# Changing an antibody Fv residue by residue against a Nocardiopsis DUF4259 protein

The target was a DUF4259 domain-containing protein from an unclassified Nocardiopsis. The site addressed by the antibody was a patch of helices and loops, rich in aspartate and glutamate, with tryptophans and smaller nonpolar residues among the acids.

Target sequence: MGTWGAGVFENDTAEDLLEALAPMDSGGRERLLVSVLAPAGSVDPAEALAGVALVAVGISGNPVFSGAEDHPGMENWFRRDSLVGICGIALRVLQVMENESHQYWNGWIDEDDKAEALVDVARMKSMLSGG

Starting Fv: VH: QVHLEESGGGLVKPGGSLRLSCVASGFDFSRYRMSWIRQAPGKGLEWLSYILKYPFVSSNADSMKGRFTISRDNARSSLYLQVHSLRVEDTAVYYCARRDRDPHGRTGAFDHWGQGTLVTVSS VL: QSALTQPPSASGTPGQRVTISCSGSSSDFRNYLWHWYQQLPGTAPKLLIYSDNRRPSGVPDRFSGSRSGTSASLAISGLRSEDEADYYCAAVGPPGRITVFGTGTKVTVL

Predicted starting complex, target first:
């Protein structure tokens, strides 16, 4: 059927963030990413997960998520020392989000889509642990 | 009670310029992608541009590149379209529209529209 | 680039079922989400069906949407005089940056 997939970048909210980041210089990118991940930052769960995925991509050097191919070079958008400094924040956001009682997991119509989304969460967790 | 109200249309000669406005109420404007869509008399709907909640990021339809500039002022809950070098074929009703926002970001519908502002380009 | 084609008109008498087709010219439309808008005479468009077959609050259940491949269909059952309007399909591709509108269908109630 006509579905966009359920990967971390396969939604409007994530793509809005990627589109905003792509033309920025490195300072602007860092400020926006930190804003998305901060405790008082984004209230949009899809935006927060996309931010975590960007940290994971930058630390691992591996843009494995579907949709990353539309933004070549995203693994180099952020400086390494900046990513090391926020990796702990990204892991904490991920720990909050991976709880299936989190409101983000409500309202999935297709259990296969929900399962696909959880695979990307597990992938991000593995990638961040490699840092 | 989501409401969108366009203004700034009117009669203008070819080569002229206008600034269209859209004032939003009843929702947190700062969290939504916004779009301009137009409809020439007796014709269908034509998407023109969108602007993300990140105000410096926007895109226009290829045919409109260079003549239209979309902007927003989140403090005033307002969306703008600056139209330049107007032509007779730009005569249309211009609508602002809100892009639906769901927790998974997977809908993409225009769930609320203003009533439009008429731009007439005539000599 | 890609277009969505609708019949220019459709008609029925009160109580009849009217269907409106919307066809995409590219296989890319298989991955799109499809919406329908109703435009009553002299008014702005209103969202009628979203995500292929869902109805917003306040839209009667006599309006239904369906999707097969690169084609979508809107059905109006129990046609009423107030249904006389223009109907536009729209498709939103992954990622949801671009909306492609259909050519529009004028529904006349005879």
């Amino acid at each position: 059927m006509g579905t966009w997939g359920a990967g971390v970048f396969e939604n409007d909210t994530a793509e809005d963030l990627l589109e905003a980041l792509a033309p920025m210089d490195s300072g602007g990118r860092e400020r926006l990413l930190v804003s998305v991940l901060a405790p008082a930052g984004s209230v949009d769960p899809a935006e927060a997960l996309a931010g975590v995925a960007l940290v994971a991509v930058g630390i691992s050097g591996n843009p494995v998520f579907s949709g990353a191919e539309d933004h070549p070079g995203m693994e180099n958008w952020f400086r390494r020392d900046s990513l090391v400094g926020i990796c702990g924040i990204a892991l904490r956001v991920l720990q909050v989000m991976e709880n299936e009682s989190h409101q983000y997991w409500n309202g999935w119509i297709d259990e296969d889509d929900k399962a696909e989304a959880l695979v990307d969460v597990a992938r991000m967790k593995s990638m961040l642990s490699g840092g | 009670q989501v409401h969108l109200e366009e203004s700034g249309g009117g009669l203008v000669k070819p080569g002229g310029s206008l600034r269209l406005s859209c004032v939003a109420s009843g929702f947190d404007f700062s969290r939504y992608r916004m779009s301009w869509i137009r409809q020439a008399p007796g014709k269908g709907l034509e998407w023109l541009s969108y602007i993300l909640k990140y105000p410096f990021v926007s895109s226009n339809a290829d045919s409109m590149k260079g003549r239209f500039t979309i902007s927003r002022d989140n403090a005033r809950s307002s969306l703008y379209l600056q139209v330049h070098s107007l032509r007779v074929e730009d005569t249309a009703v211009y609508y602002c529209a809100r892009r639906d926002r769901d927790p998974h970001g997977r809908t993409g519908a225009f769930d609320h529209w203003g009533q439009g502002t008429l731009v007439t380009v005539s000599s | 680039q890609s277009a969505l084609t609708q019949p220019p008109s459709a008609s029925g008498t009160p109580g009849q079922r009217v269907t409106i087709s919307c066809s995409g010219s590219s296989s890319d439309f298989r991955n799109y989400l499809w919406h329908w808008y109703q435009q009553l005479p002299g008014t702005a468009p209103k969202l009628l069906i979203y995500s292929d077959n869902r109805r917003p609050s306040g839209v009667p259940d006599r309006f239904s949407g369906s999707r097969s491949g690169t084609s979508a269909s809107l059905a109006i059952s129990g046609l009423r005089s107030e249904d006389e309007a223009d109907y536009y399909c729209a498709a939103v591709g992954p990622p949801g940056r671009i909306t492609v509108f259909g050519t529009g269908t004028k529904v006349t109630v005879l």

Every structure and outcome here was computed, so each verdict reflects how a predicted interface was rated and none rests on a laboratory measurement. Antibody residues carry H: for the heavy chain or L: for the light chain, and target residues have no prefix. Numbering runs sequentially along each chain and follows no antibody scheme.

In the starting model, CDR-H2 lay against the helix bearing Asp16, Glu19 and Ala20. CDR-H3 reached Asp12, Tyr104 and Trp108, while the light chain met Trp4 and Glu15. Each candidate was made from the best design so far and compared with it.

## H:Leu52Lys

The first candidate, H:Leu52Lys in CDR-H2, came out far behind the starting design in the prediction. Leucine had rested against Asp16 and Glu19. Lysine formed salt bridges with both, while L:Gly96 lost its backbone hydrogen bond to Asp12.

A lysine beside acids looks attractive, but a charged group must shed water to enter an interface. That cost may have exceeded the return here, and leucine stayed.

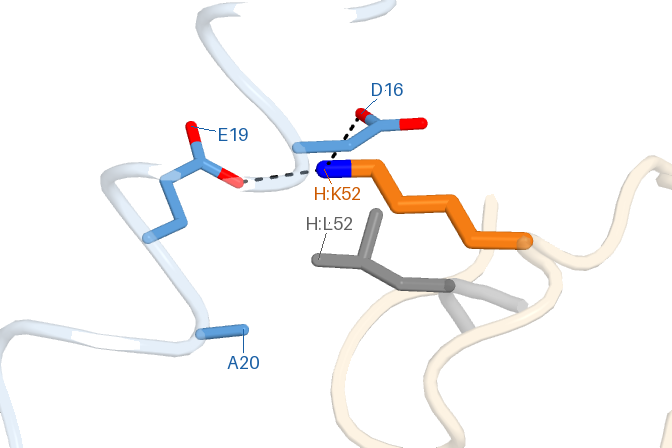
H:Leu52Lys beside Asp16, Glu19 and Ala20, with the old side chain in gray, the new one in orange and target residues in blue. Each close-up shows one of several predicted models, with close polar atoms joined by dashes; the text counts only contacts that most of the models share.

## H:Arg101Asn

H:Arg101Asn in CDR-H3 outperformed the starting design in silico and was carried forward. Arginine had made a salt bridge with Asp44, whereas asparagine only grazed Asp12 and Thr13.

Around it, H:Arg31 took over the pairing with Asp44, H:Phe56 settled on Ala20 and H:Pro103 met Asn11. H:His104, H:Gly105 and H:Arg106 gave up hydrogen bonds to the backbone of Asn106, Asp12 and Gly5, respectively. The shorter side chain may have let the loops seat better, with another arginine supplying the displaced charge.

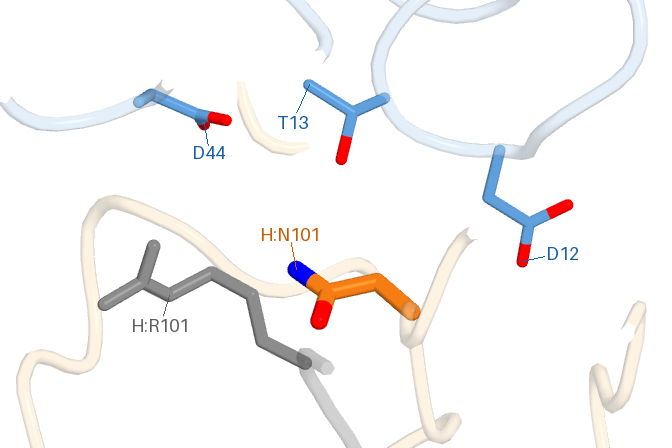
H:Arg101Asn with target residues Asp12, Thr13 and Asp44.

## H:Gly108Leu

With H:Gly108Leu in CDR-H3, the prediction came out about level, and glycine was retained. Glycine had scarcely reached Asp12, while leucine lay against both Asp12 and Trp4. L:Arg97 also gained contact with Trp4, and L:Pro94 lost contact with Gly2. Covering more of the target at this position brought no evident benefit.

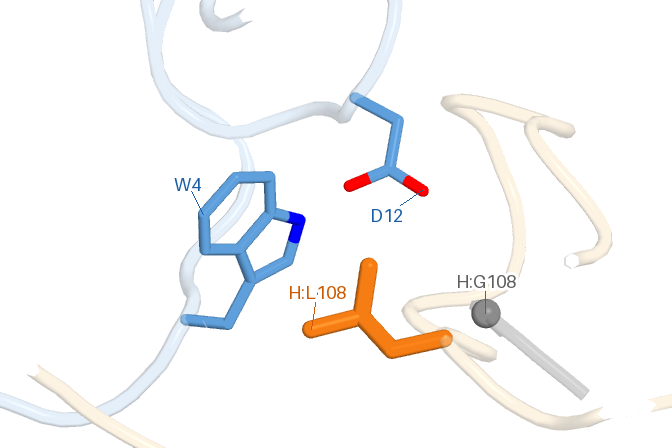
H:Gly108Leu next to Trp4 and Asp12.

## H:Arg33Tyr

The CDR-H1 change H:Arg33Tyr underperformed by a wide margin in silico and was dropped. A salt bridge with Asp16 became a hydrogen bond and packing against the same residue, and the antibody shifted on the target.

L:Arg97 picked up a salt bridge with Asp16, but those from H:Arg31 to Asp44 and from H:Arg99 to Asp12 disappeared, as did the contact of H:Leu52 with Glu19. A neutral hydrogen-bond donor apparently could not stand in for the positive charge.

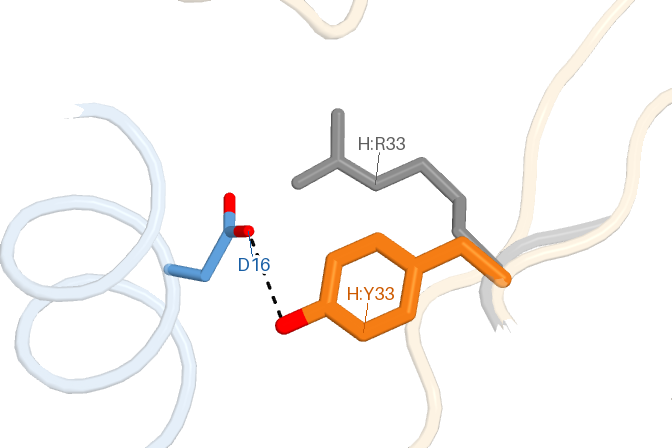
H:Arg33Tyr near Asp16, with the old binder laid onto the new pose.

## L:Pro95Arg

L:Pro95Arg in CDR-L3 came out ahead in the prediction and joined H:Arg101Asn in the best design so far. By this stage the proline had no consistent contact with the target. Arginine reached Asp70 and formed a salt bridge, and recruiting this additional acid plausibly explained the gain.

Other contacts moved too. H:Arg33 added a salt bridge with Glu15 and packing against Asp12 and Asp16. H:Arg106 lost its hydrogen bond to the Trp4 backbone, its contact with Gly5 and its salt bridge with Asp113.

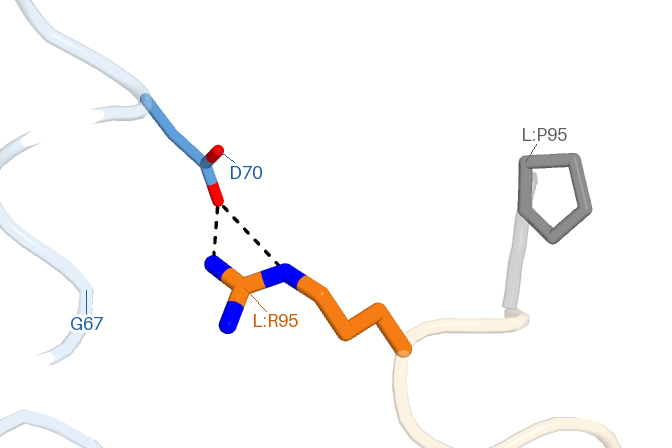
L:Pro95Arg with Gly67 and Asp70, the old binder superimposed on the new pose.

## L:Gly96Leu

At the neighboring position, L:Gly96Leu fell behind in the prediction and was not kept. Glycine no longer had a stable partner on the target, and leucine found one in Trp4. Meanwhile H:Arg106 exchanged packing on Asp12 for packing on Glu10. These contacts did not clearly explain the loss, though the loop may have depended on glycine's backbone freedom.

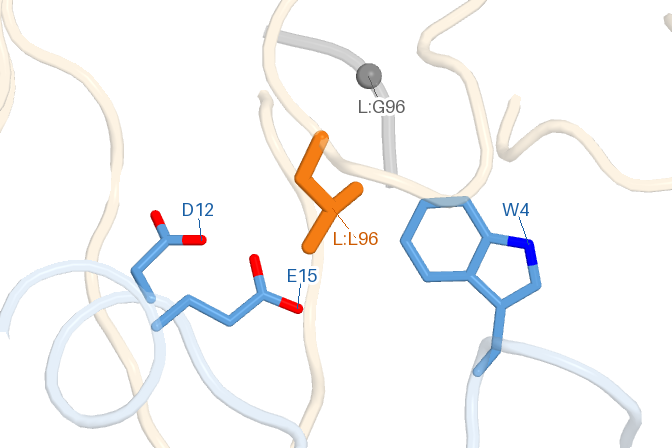
L:Gly96Leu among Trp4, Asp12 and Glu15.

## H:Arg106Leu

The candidate carrying H:Arg106Leu in CDR-H3 underperformed in silico, so arginine remained. Arginine had lain along Trp4, Asn11 and Asp12 and formed salt bridges with Asp12 and Glu15. Leucine preserved only the packing against Trp4 and Asp12, and a new contact between L:Arg95 and Glu15 did not compensate. Nonpolar bulk seemed to reproduce just part of arginine's role.

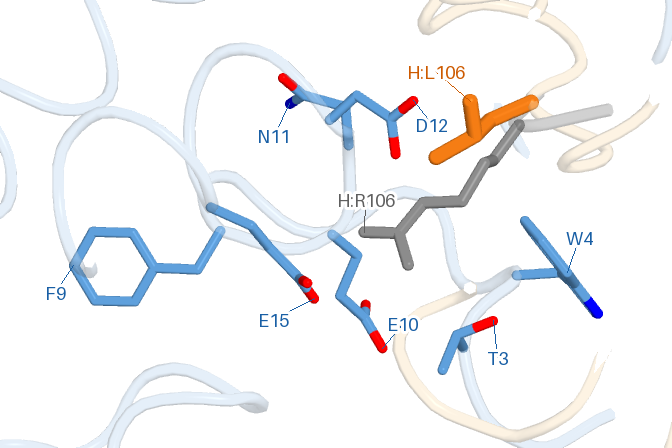
H:Arg106Leu with nearby target residues, including Trp4, Asn11, Asp12 and Glu15.

## L:Leu33Pro

L:Leu33Pro in CDR-L1 performed about the same in silico as the best design so far and was not adopted. Proline kept leucine's contact with Trp4 and added Gly2, while the backbone of L:Asn31 gained a hydrogen bond to that of Thr3. The position tolerated either nonpolar residue.

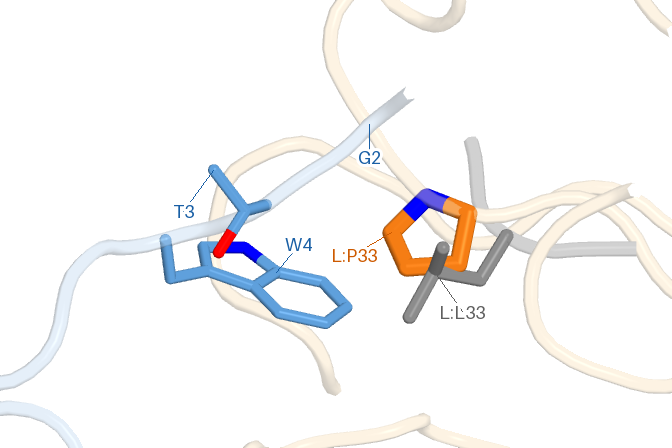
L:Leu33Pro beside Gly2, Thr3 and Trp4.

## H:Arg106Tyr

H:Arg106Tyr came out behind in the prediction and was set aside. Tyrosine packed against Trp4 and Asp12 and hydrogen-bonded to Asp12, but it lacked arginine's contact with Asn11 and its salt bridges with Asp12 and Glu15. Together with the leucine result, this suggested that the charged tip mattered and that a hydroxyl was an incomplete substitute.

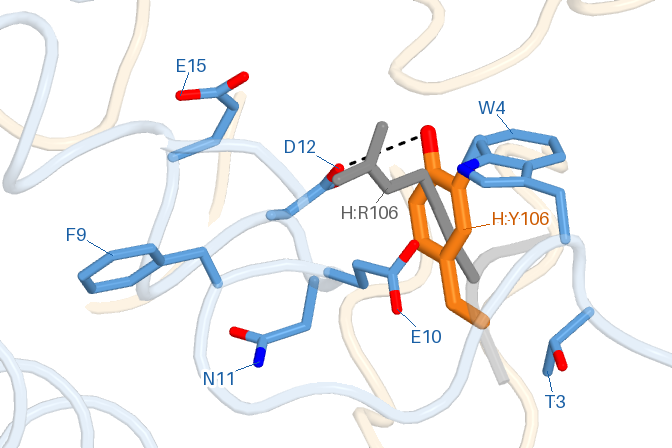
H:Arg106Tyr with surrounding target residues, including Trp4, Asn11, Asp12 and Glu15.

## H:Gly105Ile

In CDR-H3, H:Gly105Ile outperformed the best design so far in silico and was carried forward. Glycine had made no lasting contact at this stage, and isoleucine merely brushed Ile109.

The larger difference lay next door. H:Arg106 regained hydrogen bonds to the backbone of Trp4 and Gly5, along with packing on Gly5, and let go of Asp12. H:Arg31 lost its salt bridge with Asp44. A branched side chain restricts the backbone, so isoleucine may have helped mainly by shaping the loop and redirecting its neighbor.

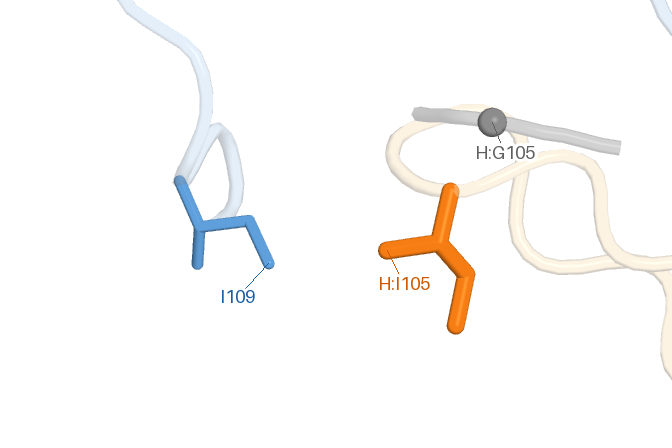
H:Gly105Ile near target residue Ile109.

## H:Phe56Met

The prediction placed H:Phe56Met in CDR-H2 roughly even with the best design so far, and phenylalanine stayed. Its ring had covered Ala20, Pro23 and Met24, whereas methionine touched only Ala20. The salt bridge between H:Arg31 and Asp44 returned. Either that offset the lost packing, or the outer part of this nonpolar patch contributed little.

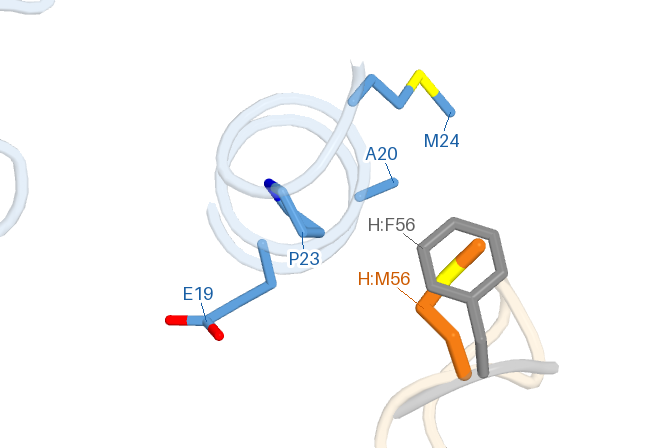
H:Phe56Met with Glu19, Ala20, Pro23 and Met24.

## H:His104Ile

H:His104Ile in CDR-H3 heavily underperformed in silico and was discarded. Histidine had nestled against the target's Tyr104, Gly107 and Trp108 and hydrogen-bonded to the Tyr104 backbone. The candidate could not be placed on the target with confidence, so its contacts were unknown. Isoleucine has neither a flat ring nor a side-chain hydrogen-bond donor, and either absence could have mattered.

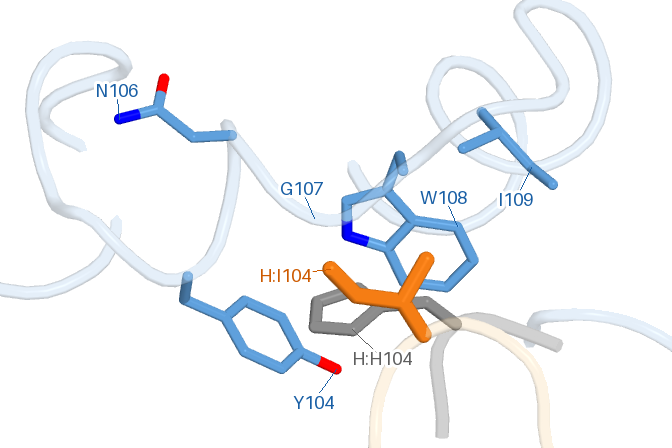
H:His104Ile laid onto the earlier design's pose, near Tyr104, Gly107 and Trp108.

## H:Arg106Gly

Removing a side chain with H:Arg106Gly left the candidate far behind in the prediction, and arginine was kept. It now hydrogen-bonded to the backbone of Trp4 and Gly5, packed against those residues as well as Ala6 and Asn11, and paired with Asp113. Glycine only skimmed Met1 and Trp4, although H:Arg31 recovered its salt bridge with Asp44.

Leucine and tyrosine had cost less, perhaps because they preserved some packing. That comparison was imperfect, since both were tried before H:Gly105Ile.

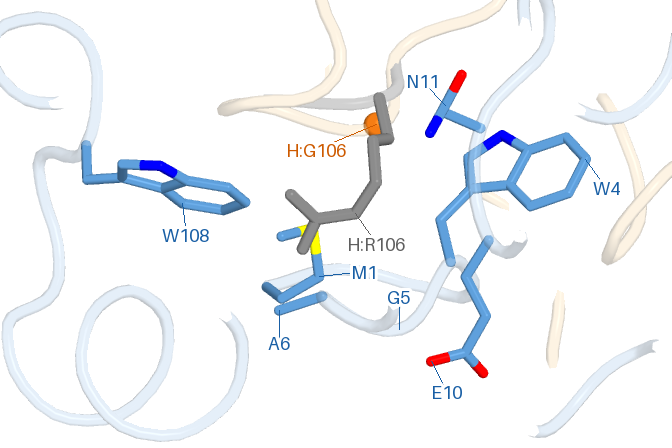
H:Arg106Gly with target residues including Met1, Trp4, Gly5, Ala6 and Asn11.

## L:Asn31Pro

L:Asn31Pro in CDR-L1 underperformed in silico and was not retained. Neither residue held a persistent contact with the target in this background. Elsewhere, L:Tyr32 gained packing on Thr3 and H:Arg33 lost packing on Asp16. The contacts offered no clear explanation, although proline may have constrained the loop unfavorably.

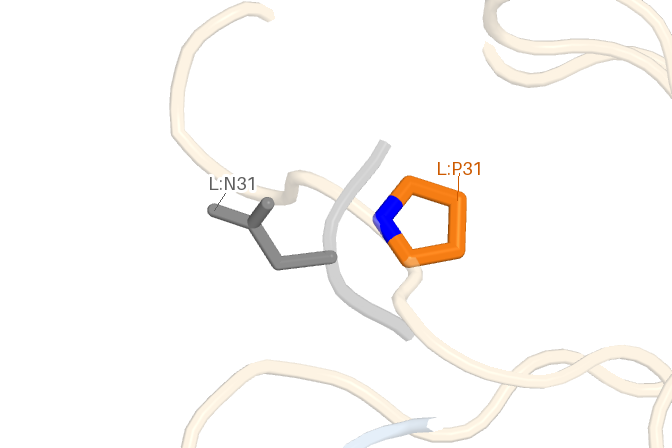
L:Asn31Pro with the old binder laid onto the new pose and no target residue close enough to draw.

## H:Arg33Leu

H:Arg33Leu came out a long way behind in the prediction and was rejected. Arginine had packed against Asp12 and Asp16 and formed salt bridges with Asp12, Glu15 and Asp16. Leucine hardly reached Asp16, and the antibody moved.

In the new pose H:Arg99 packed against Asp12 and paired with Asp16, and H:Val57 met Ala20. H:Lys53 lost its hold on Asp16, and H:Arg106 its hydrogen bond to Trp4. As with tyrosine, removing the charge appeared to unsettle the wider interface.

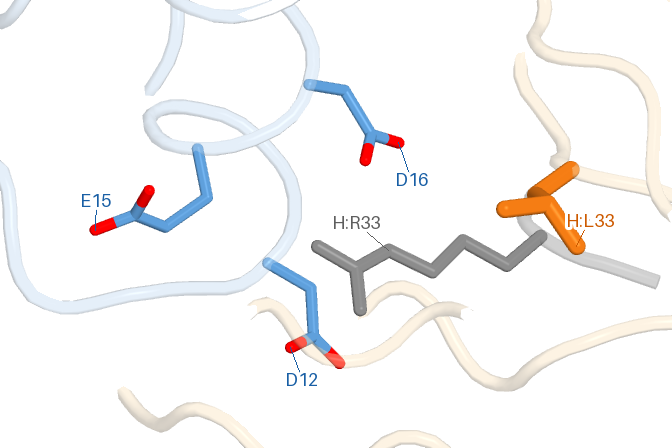
H:Arg33Leu facing Asp12, Glu15 and Asp16.

## H:Arg33Phe

The aromatic change H:Arg33Phe greatly underperformed in silico, leaving arginine in place. Phenylalanine maintained the packing against Asp12 and Asp16 but could form no salt bridges. H:Pro103 also lost contact with Tyr104, and H:Arg106 lost its packing on Gly5. Tyrosine, leucine and phenylalanine differ in shape and polarity, so the missing positive charge was their likeliest shared defect.

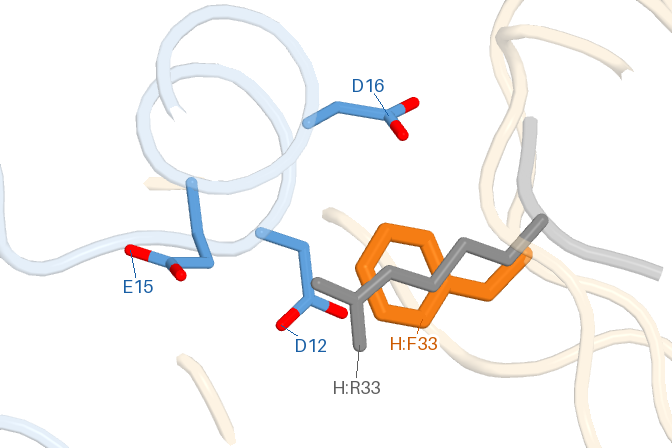
H:Arg33Phe alongside Asp12, Glu15 and Asp16.

## H:Tyr54Lys

With H:Tyr54Lys in CDR-H2, the candidate came out behind in the prediction, and tyrosine stayed. Its ring had fitted against Asp16, Leu17, Ala20 and Leu32, with a hydrogen bond to Glu47. Lysine kept only the contact with Ala20 and formed no salt bridge. Despite the nearby acids, this partly nonpolar spot seemed to prefer a ring with a polar tip.

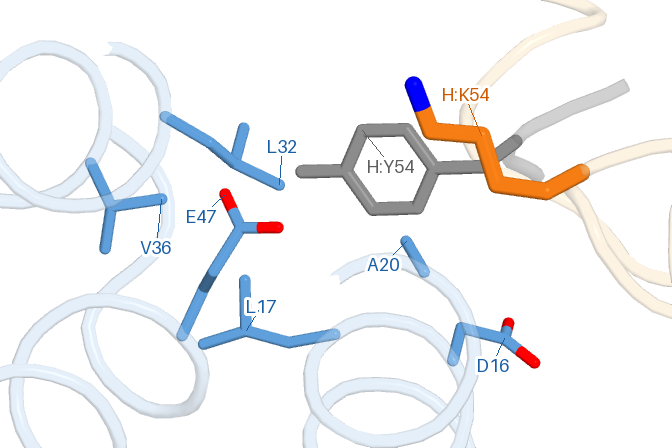
H:Tyr54Lys among Asp16, Leu17, Ala20, Leu32, Val36 and Glu47.

## The resulting design

The best design overall combined H:Arg101Asn, H:Gly105Ile and L:Pro95Arg. It came out far ahead of the starting Fv in the prediction, and its interface was modelled with confidence.

Final Fv: VH: QVHLEESGGGLVKPGGSLRLSCVASGFDFSRYRMSWIRQAPGKGLEWLSYILKYPFVSSNADSMKGRFTISRDNARSSLYLQVHSLRVEDTAVYYCARRDNDPHIRTGAFDHWGQGTLVTVSS VL: QSALTQPPSASGTPGQRVTISCSGSSSDFRNYLWHWYQQLPGTAPKLLIYSDNRRPSGVPDRFSGSRSGTSASLAISGLRSEDEADYYCAAVGPRGRITVFGTGTKVTVL

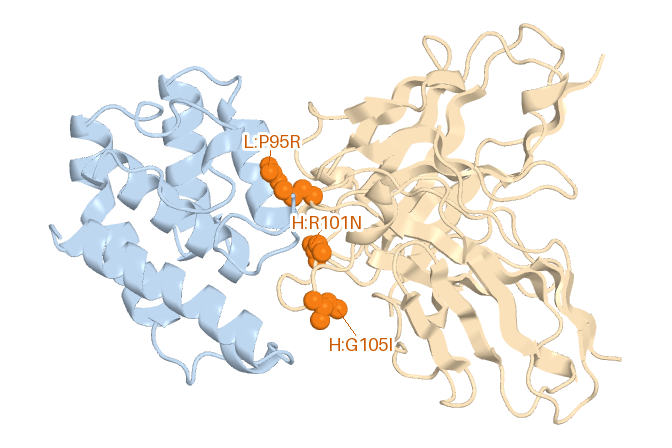
The whole final complex, with the target in pale blue, the binder in pale orange and the side chains that differ from the start as orange spheres.

## What this target wanted from a binder

The predictions favored positive charge at particular places. H:Arg33 faced Asp12, Glu15 and Asp16, and L:Arg95 reached Asp70. H:Arg106 combined packing and hydrogen bonds around Trp4 with a salt bridge to Asp113. H:Lys53, H:Arg99 and L:Arg97 also paired with acids, though no candidate tested them.

Among the charges, the predictions favored uncharged side chains that fitted the surface: leucine at H:52, tyrosine at H:54 against Leu17 and Leu32, and histidine at H:104 against Tyr104 and Trp108. They also preferred asparagine at H:101 and isoleucine at H:105, which hardly touched the target and probably acted by positioning other residues.

The changes to avoid, by these predictions, were neutral replacements for H:Arg33 or H:Arg106, isoleucine at H:104, leucine at L:96 and proline at L:31. Lysine at H:52 or H:54 was also disfavored, so even on this acidic surface, added charge was a poor trade for a side chain that already packed well.